A glutamate on one helix of the target, a bacterial DUF86 domain-containing protein, lay where both chains of an antibody Fv met its surface. All structures and binding effects described here were computed, and none has been tested by experiment.

Target: MKDRYIFIAAALESIELIQSYIEGYDLTGFLADRKTQDAVIRNLEIIGQALKDFGIETLLAEQPNMPWREIAGMRNVLAHEYLGVDSVMVWETVQTHLDTLQQALETIMEQPNL

Starting Fv: VH: QVQLQESGPGLVKPSETLSLTCTVSGGSISSGGYYWGWIRQPPGKGLEWIGSIYSGGFTNYNPSLKSRVTISVDTSKNQFSLKMNSMTAADTAVYYCARDNLESYDDDGDYLNNADDYWGQGTLVTVSS VL: QSALTQPPSVSGAPGQRVAISCTGSSANLGDGYRVHWYQQLPRTAPKLLIYGNNNRASGVPDRFSGSQSGTSASLVITGLQPEDEADYFCQSGGNIFIPEVFGTGTKVTVL

Co-folded model of the target and the binder:
């Protein structure tokens, strides 16, 4: 039962890492720093995989108003093996959506549905 | 099936705020899996996406408009709304509401992008003194 | 962010084949996206015609077909009919991370 929550904890840890990596940045600074861009993208991929490993159907049952399928697949939209990375979209995703995702996952950790 | 209907003023003065409402029938906004969007079309021109909202309040906006746009949901009335501040003559257009359905997946079965499968009839908004 | 590029107009006689291109970049049309097509008859709202590159929406005749390759997509109308005279728009993007992007539109004229 609680073993599945290691994936939510992993996703939350990656969110905190992204927040730390971009601290003090604006878009111009982010676009100029390829190392930070790569670190953020790696953690977005970790988040997506952790949500898949936890179980998308369970996430939908617990928080039906979150677009869990899109969040779990965001790496596929933001970063492509041969097409490269849309760094502006990565920045916008982090600035616009990451806090909401964090709150939803924290809620799941605080009130697990047994 | 699902039907959408725009309502609101047809005339807005420059610098004022546009407020439109889309009423949904034949389905529920509070059901998951759908986005509810606003799209506009200046007379004789192409389509411009304004923004969309997932039923729980998760929003996405056109970057060129997002500083002056707010989309919201009222589940008790089965409605979603558009507010757009600081209207100018360039904002004169037919405004459509639409349902955006999750229909595209990659080869691994991961979700990619939506199609607007139901549209309202549109309402002309003219910005004029 | 940029609109997808379509020819402003194409024309054909009844029964002919017309094709409408939709061209983007890797950022807004490519391996990570599917293309949707909308038909807008005169003085009406747009209507979904093709979704997911090549799937016809309910009630759409099989003379309409779509495809995608690289950063381009195509809508093909075979057996052109007078009622096909309309504006046609492609669309990509449209998830919580990526804005919806419409094409510039193509007017199909039946001669």
């Amino acid at each position: 039962m609680k073993d599945r929550y290691i994936f939510i904890a992993a996703a939350l840890e990656s969110i905190e890492l992204i927040q730390s990596y971009i601290e003090g940045y604006d878009l111009t600074g982010f676009l100029a720093d390829r190392k930070t861009q790569d670190a953020v993208i790696r953690n977005l991929e970790i988040i997506g995989q952790a949500l898949k490993d936890f179980g998308i159907e369970t996430l939908l049952a617990e928080q039906p108003n979150m677009p869990w399928r899109e969040i779990a697949g965001m790496r596929n939209v933001l970063a492509h093996e041969y097409l490269g990375v849309d760094s502006v979209m990565v920045w916008e995703t982090v600035q616009t959506h990451l806090d909401t995702l964090q709150q939803a996952l924290e809620t799941i950790m605080e009130q697990p549905n047994l | 099936q699902v039907q959408l209907q725009e309502s609101g003023p047809g005339l807005v003065k420059p610098s004022e705020t546009l407020s439109l409402t889309c009423t949904v029938s034949g389905g529920s906004i509070s059901s998951g899996g759908y986005y509810w969007g606003w799209i506009r079309q200046p007379p004789g021109k192409g389509l411009e996406w304004i923004g969309s909202i997932y039923s729980g309040g998760f929003t996405n906006y056109n970057p060129s408009l997002k500083s002056r746009v707010t989309i919201s949901v009222d589940t008790s009335k089965n409605q979603f709304s558009l507010k757009m501040n600081s209207m100018t003559a360039a904002d004169t257009a037919v405004y459509y509401c639409a349902r955006d359905n999750l229909e595209s997946y990659d080869d691994d079965g991961d979700y990619l992008n939506n199609a607007d499968d139901y549209w309202g009839q549109g309402t002309l908004v003219t910005v004029s003194s | 962010q940029s609109a997808l590029t379509q020819p402003p107009s194409v024309s054909g006689a009844p029964g002919q084949r017309v094709a409408i291109s939709c061209t983007g970049s890797s950022a807004n049309l490519g391996d990570g996206y599917r293309v949707h097509w909308y038909q807008q008859l005169p003085r009406t709202a747009p209507k979904l015609l093709i979704y997911g590159n090549n799937n016809r929406a309910s009630g759409v005749p099989d003379r309409f077909s779509g495809s995608q390759s690289g950063t381009s997509a195509s809508l093909v109308i075979t057996g052109l009919q007078p009622e096909d005279e309309a504006d046609y728009f492609c669309q990509s993007g449209g998830n919580i991370f990526i804005p919806e992007v419409f094409g510039t539109g193509t007017k199909v004229t039946v001669l």

Numbering runs sequentially along each chain. Binder residues are marked HC (heavy chain) or LC (light chain), and unmarked residues belong to the target. Initially, that glutamate, E70, touched HC Y35, HC Y111, LC I96 and LC F97. Nearby, HC F58 covered M66, P67, H97 and T100.

After LC N55→K in CDR-L2, the binder was predicted to bind much as before. Neither side chain held a steady contact with the target, so the added charge had no evident partner. The starting design remained the running best.

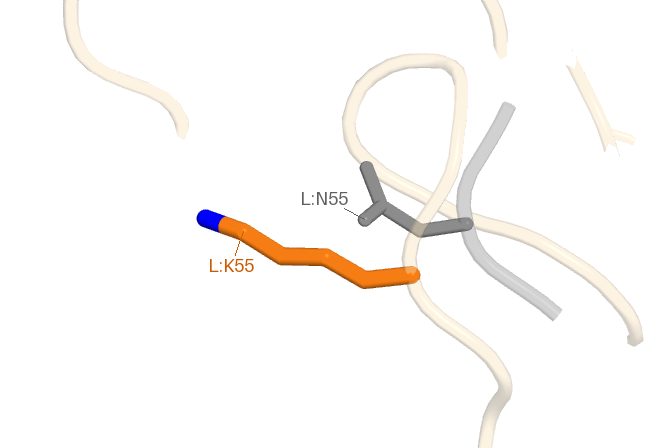
LC N55→K, with no target residue near enough to draw; close-ups show old side chains in gray, new ones in orange and target residues in blue. Dashes in these pictures mark polar contacts in a single prediction; a bond that most other predictions lack is treated as absent in the text.

The binder was next changed by LC I96→L/I98→R in CDR-L3, and predicted binding was enhanced. LC L96 stayed against E70, gave up P67 and H97, and reached I71. LC R98 exchanged nonpolar contacts with V77 and M89 for a salt bridge to E81. Pairing with that acid may have helped, though the substitutions were not separated. Both entered the running best.

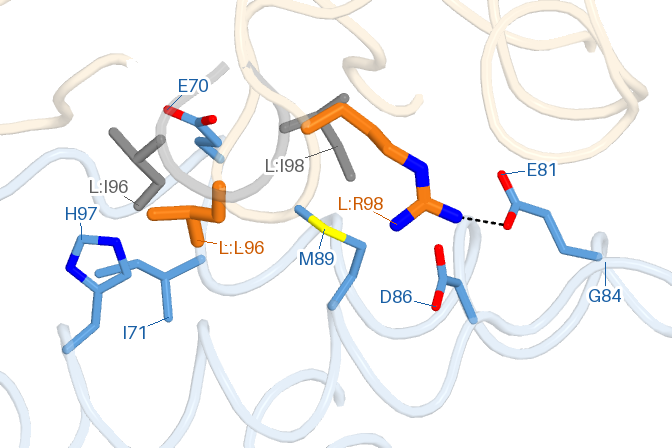
LC I96→L/I98→R with target residues including E70, I71 and E81.

For the HC Y54→F/F58→W/LC F97→N variant, modeled binding persisted about unchanged. In CDR-H2, HC F54 kept the tyrosine's contacts, while the larger HC W58 added I71, L101 and a hydrogen bond to H97. LC N97 left M74, V77 and L78 and formed hydrogen bonds instead. The pose shifted and the E81 salt bridge disappeared, so gains and losses may have cancelled. None was kept.

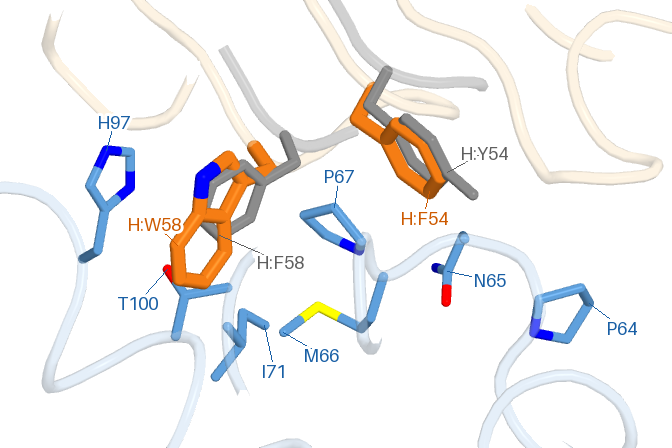
HC Y54→F/F58→W with target residues including M66, P67, I71 and H97.

Swapping in HC Y35→W in CDR-H1 gave a stronger predicted binder and a new running best. Like tyrosine, tryptophan lay against P67 and E70 and donated a hydrogen bond to the glutamate. Its broader ring may have covered this patch better, although CDR-H3 also gained contacts with N76 and H80.

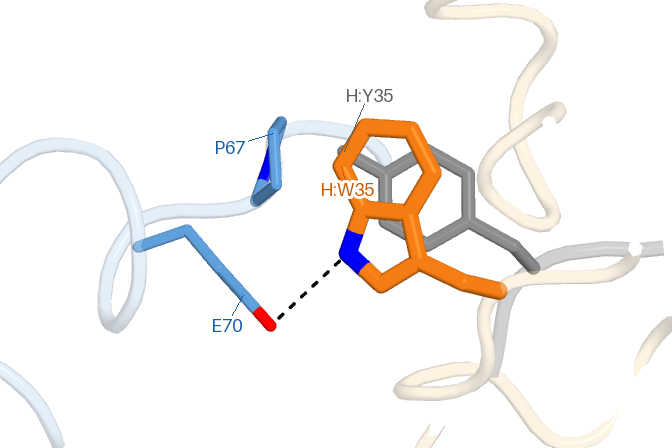
HC Y35→W beside target P67 and E70.

The HC Y111→K/LC R98→H variant showed poorer predicted binding and was set aside. In CDR-H3, the tyrosine had touched E70 and bonded to N76 through its backbone, whereas lysine found no steady partner. LC H98 hydrogen-bonded to E81, which the arginine in the running best merely touched. Losing the tyrosine's contacts was a plausible cause, but histidine may have contributed.

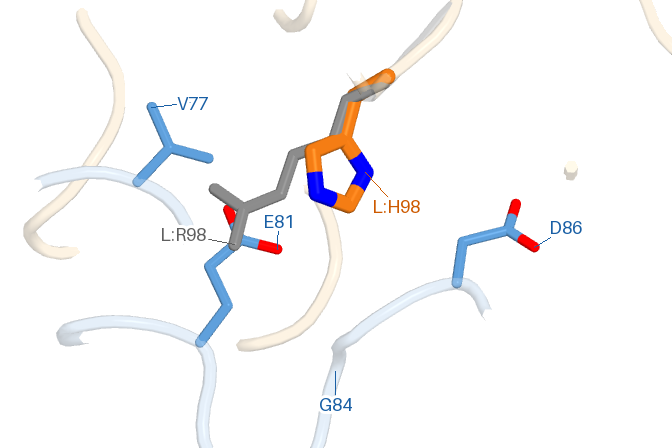
LC R98→H with target V77, E81, G84 and D86.

As far as predicted binding went, HC S104→D/N114→R/LC F97→L was beneficial, and all three joined the running best. In CDR-H3, position 104 made no steady contact in either form, but HC R114 turned a marginal approach to E70 into a salt bridge. LC L97 settled among M74, V77, L78, V85 and V90, with a backbone hydrogen bond to D86. HC W49 and HC N60 also gained M89. Charge pairing and a better hydrophobic fit were both plausible, and neither could be credited alone.

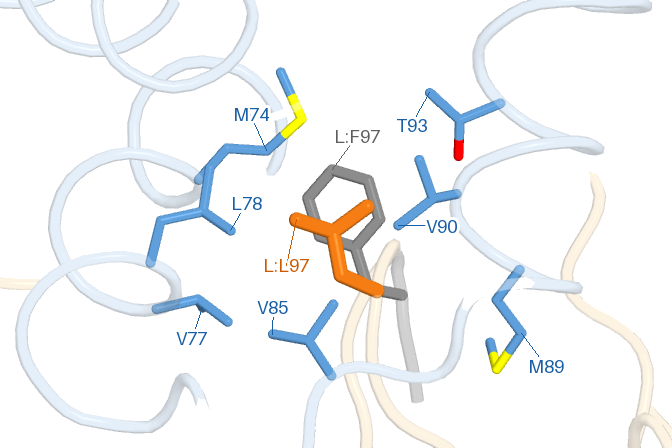
LC F97→L among target residues including M74, V77, L78, V85 and V90.

After HC F58→L/T59→Q/N60→V in CDR-H2, the binder was predicted to bind more loosely, and the running best stood. Leucine retained P67 and H97 but lost the phenylalanine's reach to M66, I71 and T100. HC Q59 lacked threonine's hydrogen bond to E92, while HC V60 still met M89. Either loss could have mattered.

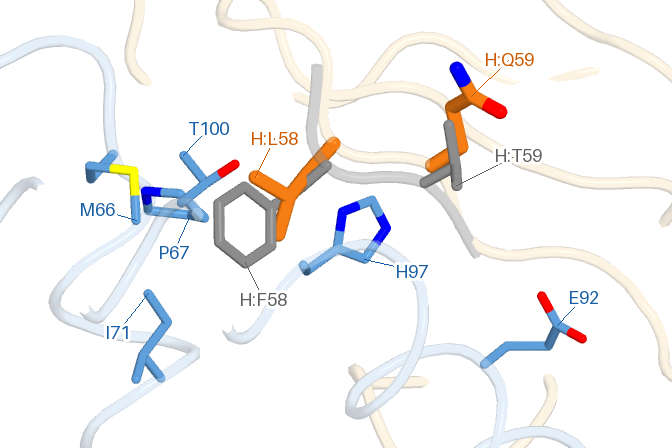
HC F58→L/T59→Q with target residues including M66, I71, E92 and T100.

The binder was then changed by HC F58→S alone, and a large predicted impairment ruled it out. Serine only grazed P67 and H97, and heavy-chain contacts with M89 and D86 also vanished. Together with the leucine and tryptophan designs, this suggested that the largely nonpolar patch needed a broad ring.

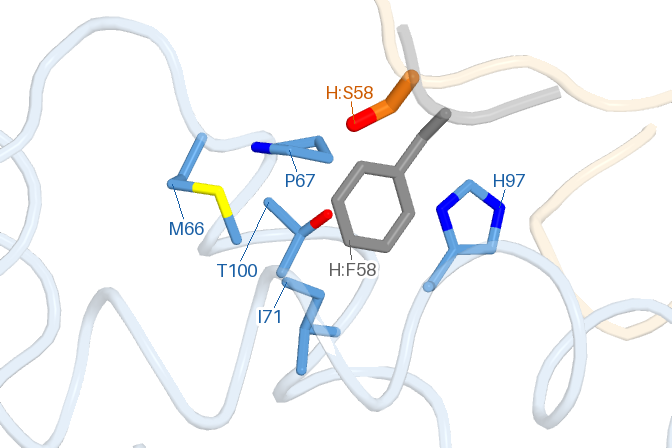
HC F58→S with target M66, P67, I71, H97 and T100.

For the HC Y111→K/LC A27→Y variant, computed binding deteriorated, so neither substitution was kept. This time the lysine lay along N76, V77 and H80, again without the tyrosine's E70 contact. Position 27 in CDR-L1 stayed at the fringe near L83 and G84. The repeat cast suspicion on the lysine without isolating it.

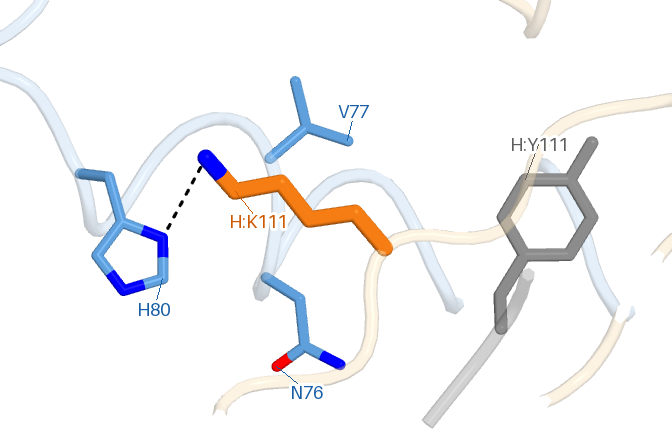
HC Y111→K near target N76, V77 and H80, with the old binder laid onto the new pose.

Swapping in HC S30→E in CDR-H1 left an about equally good predicted binder, and the running best was retained. Both side chains only brushed N65, a neutral residue that offered no salt bridge.

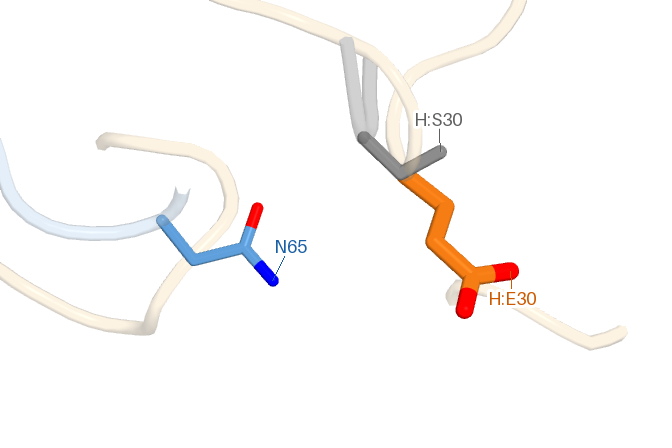
HC S30→E near target N65.

The HC Y54→W variant showed essentially unchanged predicted binding and was not adopted. Tryptophan preserved the contacts with M66 and P67 and hydrogen-bonded to the N65 backbone. As with phenylalanine earlier, another aromatic ring seemed to serve this target loop equally well.

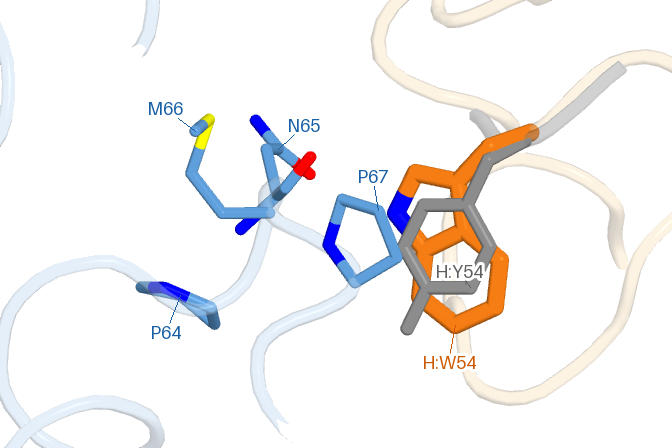
HC Y54→W with target P64, N65, M66 and P67.

As far as predicted binding went, LC Y33→F in CDR-L1 was neutral and left the running best in place. Both rings rested against E81, suggesting that the hydroxyl added little.

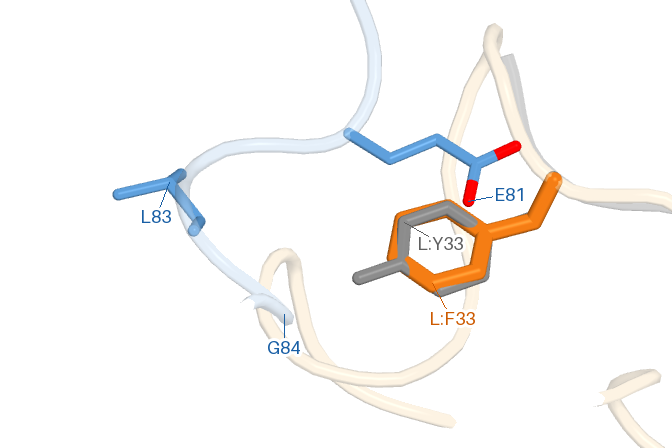
LC Y33→F with target E81, L83 and G84.

After HC N113→G in CDR-H3, the binder was expected to bind much as before, and the asparagine stayed. Neither residue engaged the target steadily, unlike the neighboring HC R114.

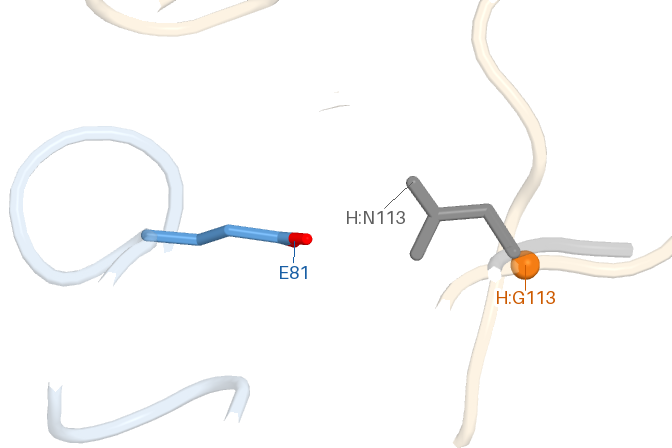
HC N113→G with target E81.

The binder was changed by LC G32→R/N95→T/L96→I, and predicted binding was impaired. In CDR-L1, LC R32 gained a hydrogen bond to H80. In CDR-L3, position 95 remained marginal, while LC I96 kept E70 and M74 but lost I71. Isoleucine branches closer to the backbone than leucine and may have fitted less well, though the cause was not isolated. All three were dropped.

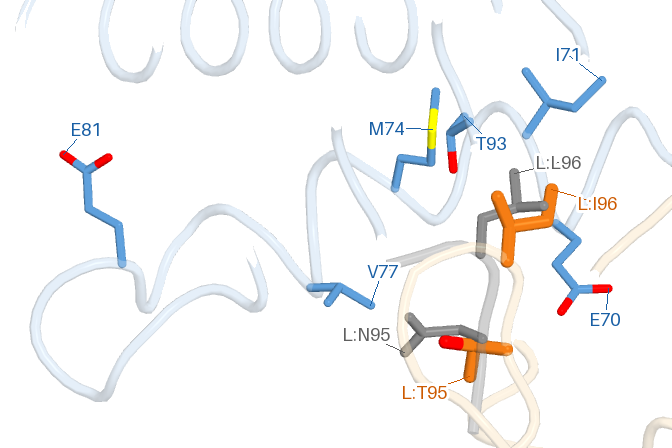
LC N95→T/L96→I with target residues including E70, I71 and M74.

For the LC L97→F/R98→G variant, modeled binding deteriorated sharply, leaving the running best intact. Phenylalanine still met M74, V77 and L78 but lost V85, V90 and the backbone bond to D86. Glycine could not replace the salt bridge to E81. Since earlier running bests had carried LC F97, removing the arginine may have added substantially to the damage.

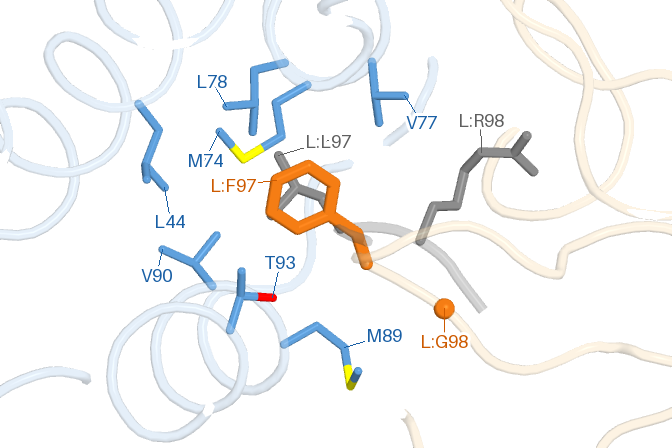
LC L97→F/R98→G with target residues including M74, V77, L78 and V90.

Swapping in HC W35→M/Y111→H gave a weaker predicted binder, which was discarded. Methionine lost P67 and the hydrogen bond to E70, while histidine left E70 and only skimmed N76 and H80. Stripping both large aromatics from the glutamate probably explained the decline.

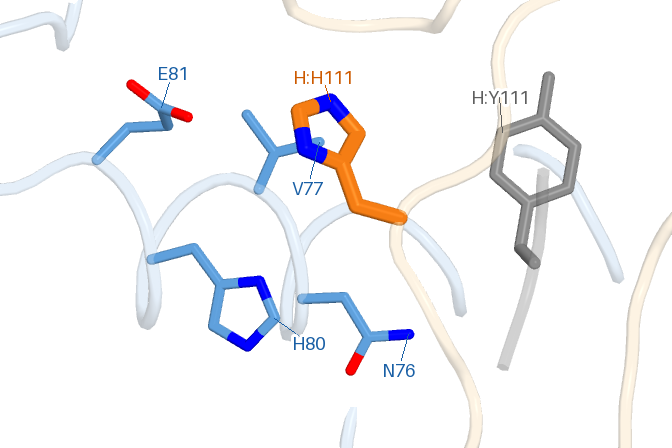
HC Y111→H near target N76, V77, H80 and E81, with the old binder laid onto the new pose.

The best design overall carried HC Y35→W/S104→D/N114→R and LC I96→L/F97→L/I98→R. It was predicted to bind far better than the start, with moderate confidence in the modeled interface.

Final Fv: VH: QVQLQESGPGLVKPSETLSLTCTVSGGSISSGGYWWGWIRQPPGKGLEWIGSIYSGGFTNYNPSLKSRVTISVDTSKNQFSLKMNSMTAADTAVYYCARDNLEDYDDDGDYLNRADDYWGQGTLVTVSS VL: QSALTQPPSVSGAPGQRVAISCTGSSANLGDGYRVHWYQQLPRTAPKLLIYGNNNRASGVPDRFSGSQSGTSASLVITGLQPEDEADYFCQSGGNLLRPEVFGTGTKVTVL

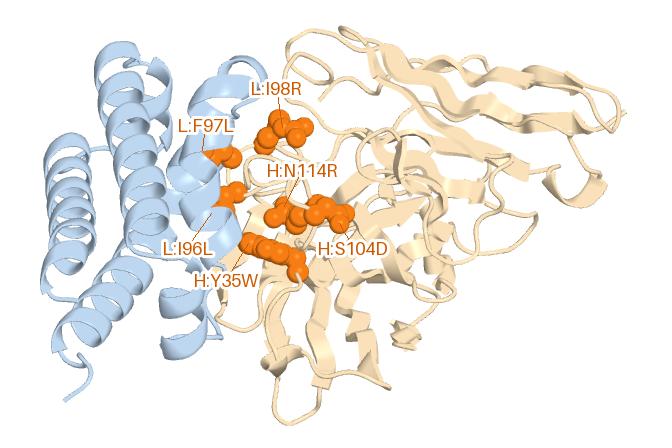
The final complex, with the target in pale blue, the binder in pale orange and side chains differing from the start as orange spheres.

For this target, the predictions favored surrounding E70 with a hydrogen-bonding tryptophan at HC 35, a tyrosine at HC 111 and an arginine at HC 114. They favored a broad aromatic at HC 58 over M66, P67, I71 and H97, leucines at LC 96 and LC 97 against the hydrophobic surface around M74, and an arginine at LC 98 facing E81. Only the preferences at HC 35 and HC 58 were supported by single substitutions. HC 54 and LC 33 tolerated other aromatics, while changes at the fringe offered little. The predictions argued most strongly against shrinking HC 58 or replacing the LC L97/R98 pair, and also against designs that removed the large rings beside E70.